# An antibody Fv against acyl carrier protein

The target is a gammaproteobacterial acyl carrier protein, a small protein that carries growing acyl chains during biosynthesis. Its site includes an acidic loop (F32, E33, E36, L37, D38), a helix running from S39 to Q50, and a stretch from K56 to R66.

Target sequence: MERQQIFNEIKSAMVTLFEVPESAITHEARLFEDLELDSIDAIDLIVHVQKVIKKKVNPEDFKSVRTIGDIEEVIYRLVNNK

Starting Fv: VH: QVQLTESGPGLVAPSQSLSITCTVSGFSLTENHIHWVRQPPGKGLEWLVVIVSDGLALYNSALKSRLSISKDNSKSQVFLKMNSLQTDDTAMYYCARLDKDEYWGQGTTLTVSS VL: DIELTQSPATLSVTPGDSVSLSCRASQSIIKYLHWYQQKSHESPRLLIKYASTLESGIPSRFSGSGSGTDFTLSINSVETEDFGMYFCQQRYSIELTFGGGTKLEIK

A model of the two together, with the target as the first chain:
Amino acid sequence: MERQQIFNEIKSAMVTLFEVPESAITHEARLFEDLELDSIDAIDLIVHVQKVIKKKVNPEDFKSVRTIGDIEEVIYRLVNNK
Amino acid sequence: QVQLTESGPGLVAPSQSLSITCTVSGFSLTENHIHWVRQPPGKGLEWLVVIVSDGLALYNSALKSRLSISKDNSKSQVFLKMNSLQTDDTAMYYCARLDKDEYWGQGTTLTVSS
Amino acid sequence: DIELTQSPATLSVTPGDSVSLSCRASQSIIKYLHWYQQKSHESPRLLIKYASTLESGIPSRFSGSGSGTDFTLSINSVETEDFGMYFCQQRYSIELTFGGGTKLEIK
């Protein structure tokens, strides 16, 4: 699965789950500072993305996530076995 | 009506293991996360773990080596296991749903004493 | 992890007094701080979310302020049902943490 496909799925989830404006969703967007999501919201986002990619994410990788790009990288490594 | 109820052994000797059960009603464990929080007598609250709706677990790093969590969605039960109990594990143990609407159980007391 | 330091440890007041409780975070948590009340033999009760948003059903004499590292819970004209413990909790880290608590007691 390519990075752009992963980013598009994250963006779709952000709009659907949290009603975040699509224009605010960039790789650099910070979950807490820019998107006003708390740590529980971050868990909900990851659960949603796991359903889309049909793979489980390592829970410890969630603890270091701060931006949309961080989430994309975690998922990219998972789906490409890195 | 949302409800969470904890149950456990009450009194346990040091070095033993225990299991504490959270039984929930009024909502589905397949759509909600469950947290465990403990409170030593006369002290503050310590977050232990969350089991996510899909079964993933995120543990307090300081306690991860001694904790495990699992659930049975069909029985609406969450199971917290703790190994190598010591006297400073004596506390009230709560399960809770900490999303938009917060719900806490009444707690169950664990006393670790020889 | 993120440490929350509450002060004072105990406040002794007469009903009708106005009080402020402090919570200080070891690093910026922006606005991701909740306040809880816990009465004797009860579970914690959410009062304030995201530093300043009053939870539904909580009396308006409760208010919260602050951002970054310094946060305050204020109670205007304390009532007899307000005595008990107050805890802050951060929601910035997935590993949730609580402050040590402030006991509000009758003078």

All structures and effects here were predicted, and no binding measurements were involved. H: and L: mark the binder's heavy and light chains, and unprefixed residues belong to the target. Numbering is sequential along each chain and follows no antibody scheme. Each mutant was built on the running best and compared with it.

## CDR-L3 beside F32 and E33

L:Y92->R replaced a tyrosine that lay against F32 and hydrogen-bonded to E33. It was predicted to enhance affinity and became the running best. The arginine kept the F32 contact but sat near the like-charged R66. These contacts did not explain the gain, though a positive charge may have suited the nearby acidic loop.

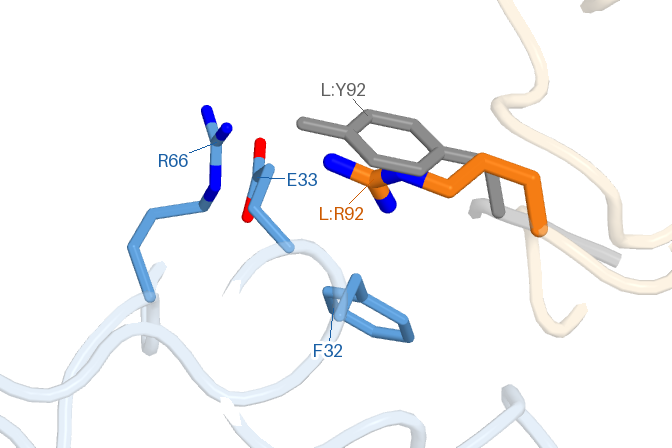
L:Y92->R beside F32, E33 and R66, with the old side chain in gray, the new one in orange and target residues in blue. These views use one predicted model apiece and draw its polar contacts as dashes; only those that persist from model to model count as bonds in the text.

L:R92->W exchanged that arginine, resting on F32 close to R66, for a large aromatic. The computed effect on binding was unfavorable, and arginine stayed. Tryptophan packed against both F32 and R66, while L:I94 lost I43. Charge apparently mattered more here than added surface.

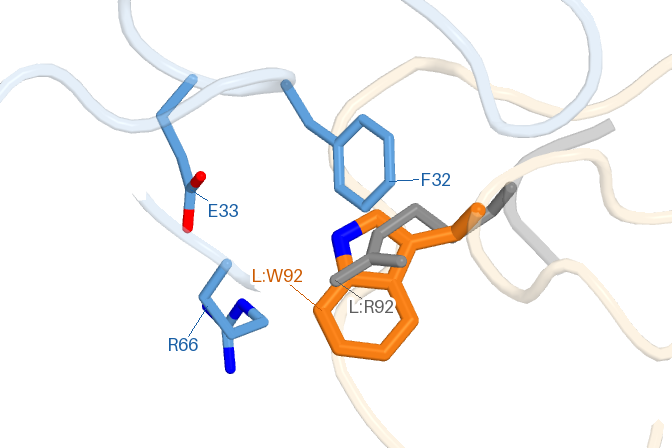
L:R92->W with F32, E33 and R66.

## CDR-H2 over P59

H:L56->N altered a leucine in contact with P59. The modelled hold on the target tightened, and the substitution was carried forward. Asparagine still touched P59, and the salt bridge from H:D54 to K56 disappeared. The contacts offered no clear reason, but a more polar residue may have suited this edge of the site.

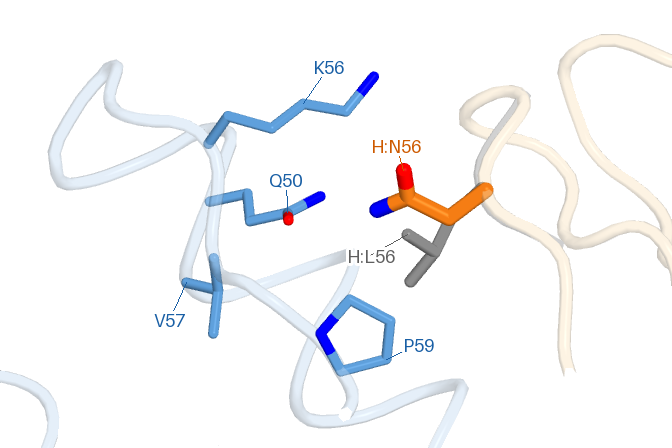
H:L56->N with Q50, K56, V57 and P59.

## Around the S39–Q50 helix

H:H33->V/L:E95->W replaced a histidine that touched I43 and hydrogen-bonded to D44, and a glutamate that grazed K63. The pair was predicted to be highly detrimental to binding and was dropped. Valine kept I43 but could not bond to D44, and tryptophan lay against K63. Leaving charged target residues without polar partners was a plausible cost, though neither substitution was tested alone.

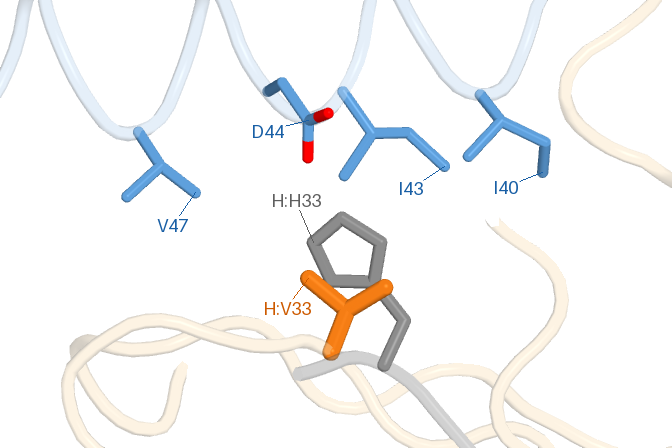
H:H33->V with I40, I43, D44 and V47.

H:L98->I/L:I94->A changed a leucine at the fringe of I40 and an isoleucine against S39 and I43. This mutant was computed to perform on par with the running best and was not kept. The new isoleucine packed against I40, whereas alanine hardly reached S39. A gain and a loss may have cancelled, or both may have been minor.

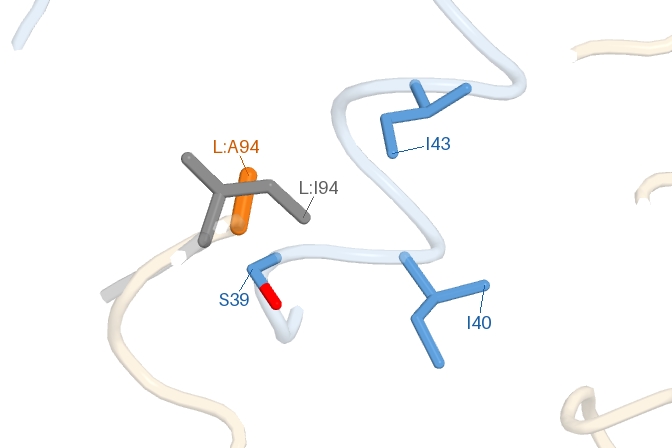
L:I94->A with S39, I40 and I43.

H:V52->T/L:I94->F changed a valine on I43 and that same isoleucine on S39 and I43. The binder was expected to stick about as well as the running best, which stayed in place. Threonine preserved the I43 contact, and phenylalanine spread across S39, A42, I43, F62 and K63. There was evidently room for a ring, but broader contact brought no net benefit in this pairing.

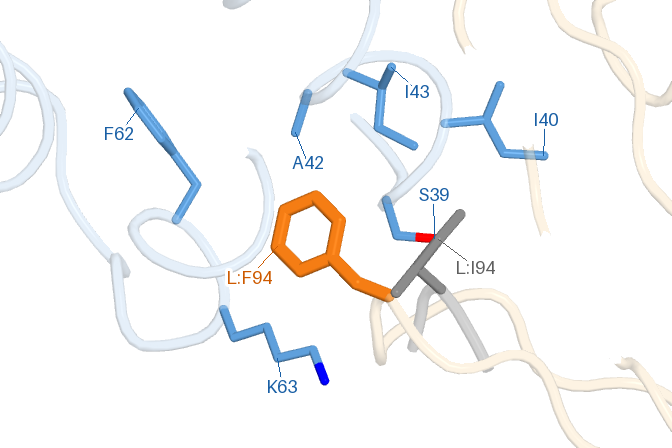
L:I94->F with S39, A42, I43, F62 and K63.

## The heavy chain at I40 and F62

H:H35->F/H:N56->T replaced a histidine that only brushed I40 and the asparagine on P59. The pair raised predicted affinity and became the running best. Phenylalanine packed against I40, and threonine reached F62 as well as P59, perhaps because its methyl group offered a compact nonpolar surface. Elsewhere, H:L58 and the H:Y59 backbone engaged K63, and L:R92 formed a salt bridge with E33.

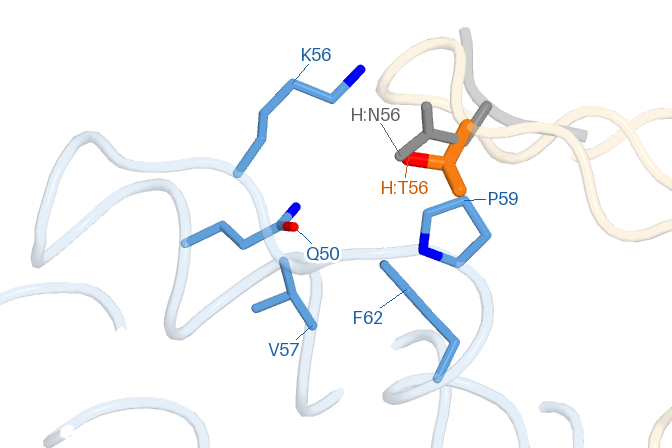
H:N56->T with Q50, K56, V57, P59 and F62.

## CDR-L1 on the acidic loop

L:Y32->I removed a tyrosine that hydrogen-bonded to the backbone of F32 and L37 and lay along F32, E36, L37 and D38. It had essentially no computed effect on binding and was not adopted. Isoleucine retained only F32 and D38, and L:K31 lost its salt bridge to E36. These polar bonds may have been worth little more than the bonds to water they displaced.

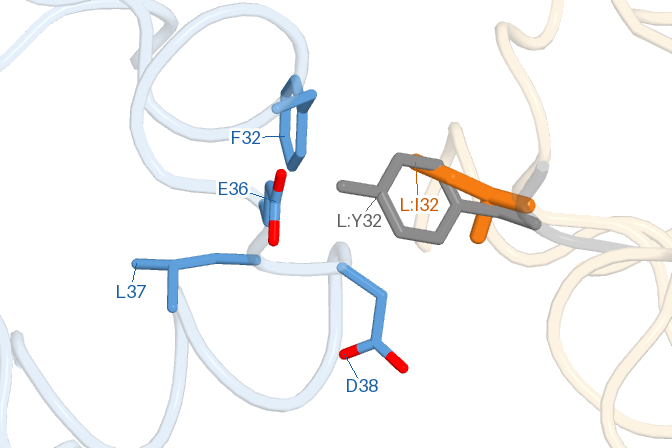
L:Y32->I with F32, E36, L37 and D38.

## CDR-H1 at I40 and the residues flanking it

H:F35->H restored the original residue in place of the phenylalanine on I40. The modelled hold was neither tighter nor looser, so phenylalanine remained. Histidine again made only glancing contact with I40. This suggested that H:N56->T had supplied most of the earlier pair's gain.

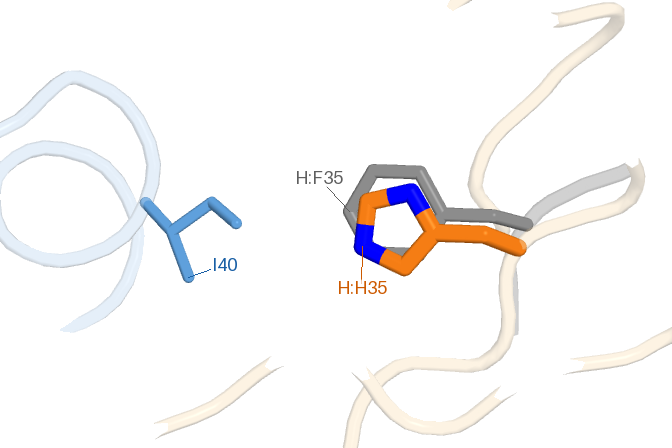
H:F35->H beside I40.

H:L58->F/L:Y32->I changed the leucine spanning I43, P59, F62 and K63, along with the tyrosine on the acidic loop. The pair was predicted to be detrimental to binding and was discarded. Phenylalanine kept the leucine's partners, and isoleucine again touched F32 and D38. However, H:D54 lost its bond to K56, H:T56 lost F62, and H:Y59 lost K63. Since L:Y32->I alone had been neutral, the likelier cause was the larger ring displacing CDR-H2.

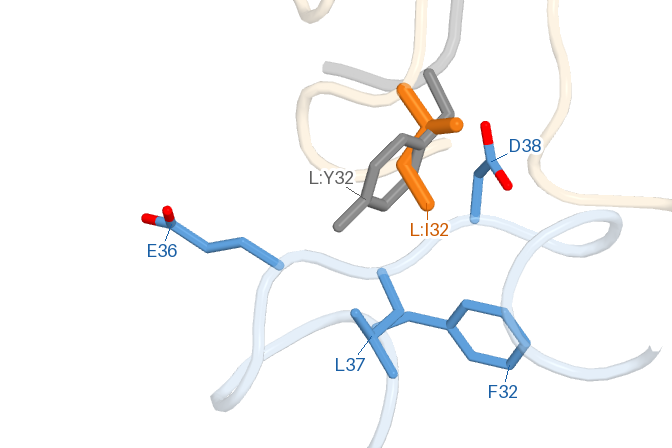
L:Y32->I, from the double mutant, with F32, E36, L37 and D38.

H:F35->Y added a hydroxyl to the ring on I40. In the predictions it performed on par with the running best, and it was not retained. Tyrosine packed against I40 too, and the hydroxyl found no target partner. The position seemed indifferent among histidine, phenylalanine and tyrosine.

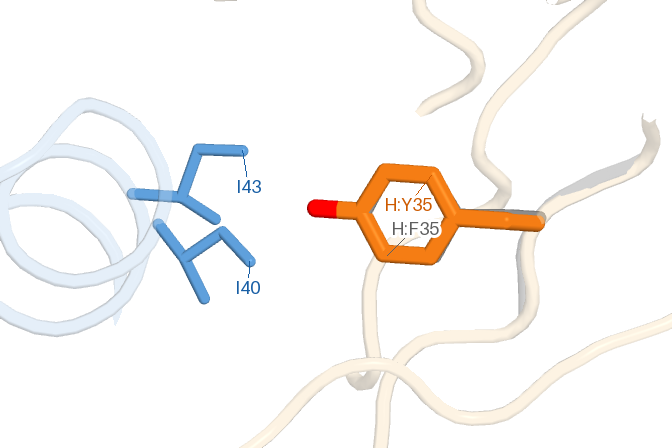
H:F35->Y with I40 and I43.

H:H33->R/L:I94->Q replaced the histidine bonded to D44 and the isoleucine now touching S39, I43 and K63. This binder was expected to stick far worse than the running best and was set aside. Arginine formed salt bridges with D41 and D44 and bonded to the I40 backbone, while glutamine left only a backbone hydrogen bond to S39. Both H:T56 and H:L58 lost F62. The new salt bridges apparently could not offset the lost hydrophobic packing, though the blame could not be divided between the substitutions.

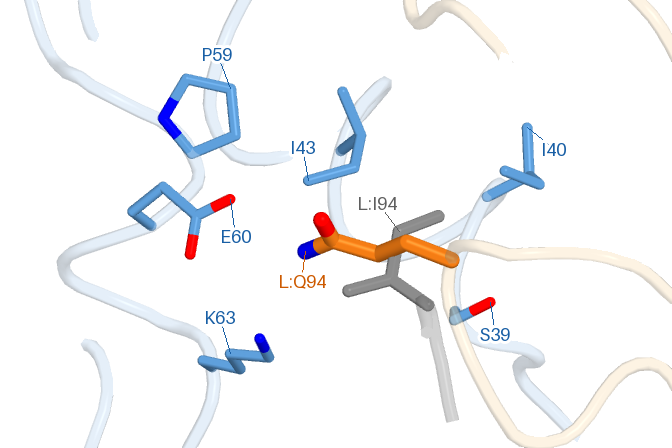
L:I94->Q with S39, I40, I43, P59, E60 and K63.

## The CDR-H2 and CDR-L3 loops

H:D54->L/L:R92->H changed an aspartate bonded to Q50 and, through backbone, to K56, plus the arginine on F32 that paired with E33. The mutant sharply reduced predicted affinity and was dropped. Leucine lay against V47, Q50 and K51 without those hydrogen bonds, and histidine kept only F32. H:T56 and H:L58 again lost F62. Removing polar anchors on both sides of the site probably hurt, although neither substitution was isolated.

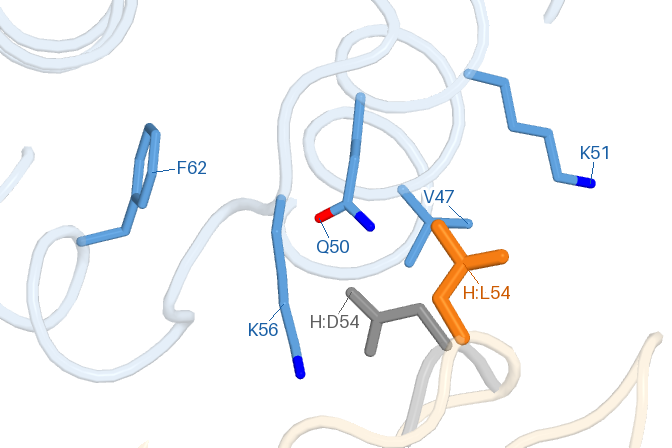
H:D54->L with V47, Q50, K51, K56 and F62.

H:Y59->F took the hydroxyl from a residue whose backbone bonded to K63. It had no appreciable computed effect on binding and was not kept. The bond survived, as expected for a contact that did not use the side chain.

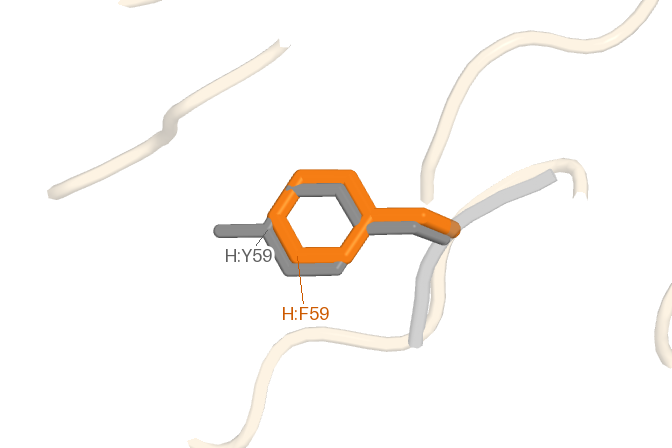
H:Y59->F, with no target residue close enough to be drawn.

L:S93->N changed a serine in marginal contact with S39. The predicted hold stayed about the same, and serine remained. The mutant showed a backbone hydrogen bond to S39, which the starting serine had also made, so the side chain probably mattered little.

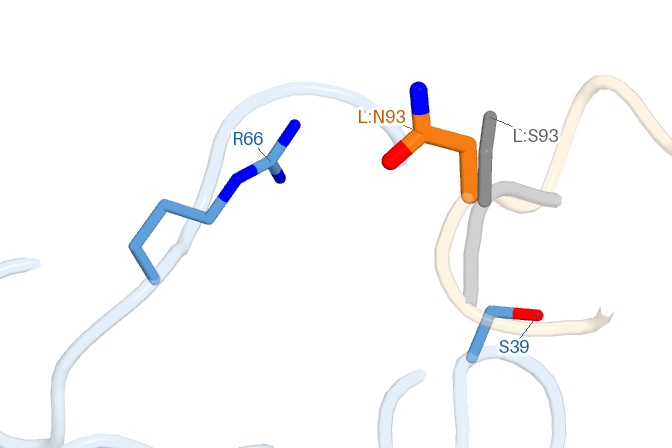
L:S93->N with S39 and R66.

H:G55->P/H:L58->H replaced a glycine that skimmed K56 and the leucine across I43, P59, F62 and K63. The pair was predicted to be severely detrimental to binding and was discarded. Proline made no stable target contact, and histidine kept only P59. H:D54 lost its bond to K56, and H:T56 left both P59 and F62. Proline may have distorted the turn, histidine may have been too polar for the patch, or both.

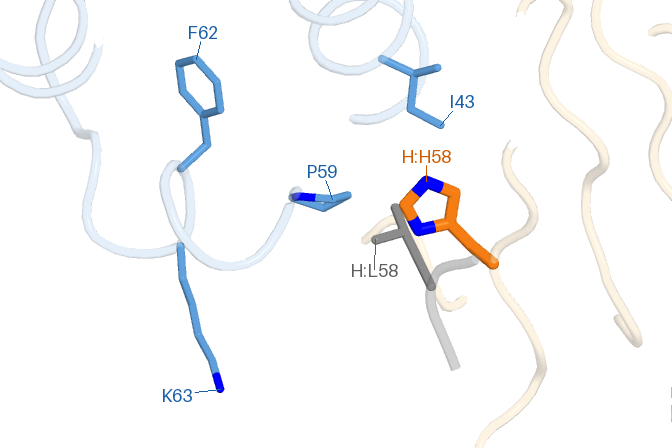
H:L58->H with I43, P59, F62 and K63.

H:S53->F enlarged a serine that lightly touched V47. The mutant was computed to perform worse than the running best and was not adopted. The ring packed against V47, but H:D54 lost its bond to K56 and H:L58 lost K63. The added bulk probably shifted the loop.

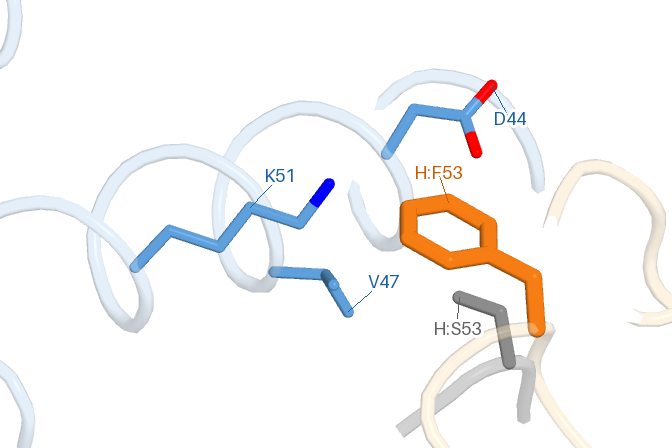
H:S53->F with D44, V47 and K51.

## The resulting complex

The overall best design carried H:H35->F/H:L56->T/L:Y92->R. It was predicted to bind far better than the starting Fv, and its interface was modelled with confidence.

Final Fv: VH: QVQLTESGPGLVAPSQSLSITCTVSGFSLTENHIFWVRQPPGKGLEWLVVIVSDGTALYNSALKSRLSISKDNSKSQVFLKMNSLQTDDTAMYYCARLDKDEYWGQGTTLTVSS VL: DIELTQSPATLSVTPGDSVSLSCRASQSIIKYLHWYQQKSHESPRLLIKYASTLESGIPSRFSGSGSGTDFTLSINSVETEDFGMYFCQQRRSIELTFGGGTKLEIK

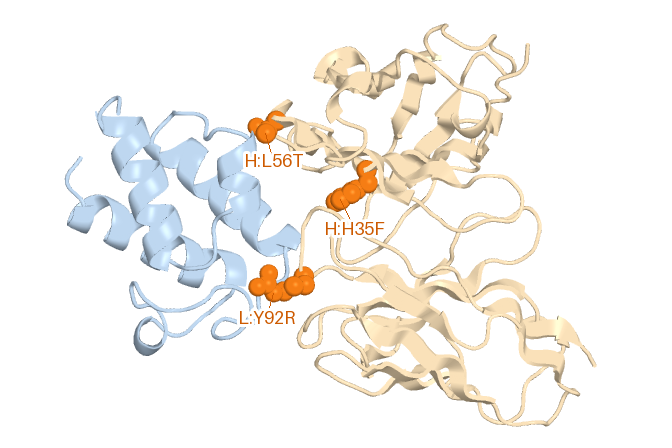
The whole final complex, with the target in pale blue, the binder in pale orange and side chains that differ from the start as orange spheres.

## What the target wants from a binder

The predictions favored a closely fitted CDR-H2 over the hydrophobic patch of I43, P59 and F62, with leucine at H:58 and a small threonine at H:56. Beside the acidic loop, they favored arginine at L:92 over tyrosine or tryptophan, resting on F32 within reach of E33.

They also supported keeping histidine at H:33 for D44 and aspartate at H:54 for Q50 and K56, though those positions were changed only in double mutants. L:Y50 on D38 and L:R91 on S39 and I40 completed the core but were never varied. H:35, H:59, L:32 and L:93 tolerated the substitutions tried, and L:94 accepted small or large nonpolar residues in paired changes.

The changes to avoid were bulky rings at H:53 and probably H:58, and combinations that removed polar anchors or pulled CDR-H2 off F62. Extra packing or new salt bridges did not reliably improve predicted binding, especially when neighboring contacts were lost.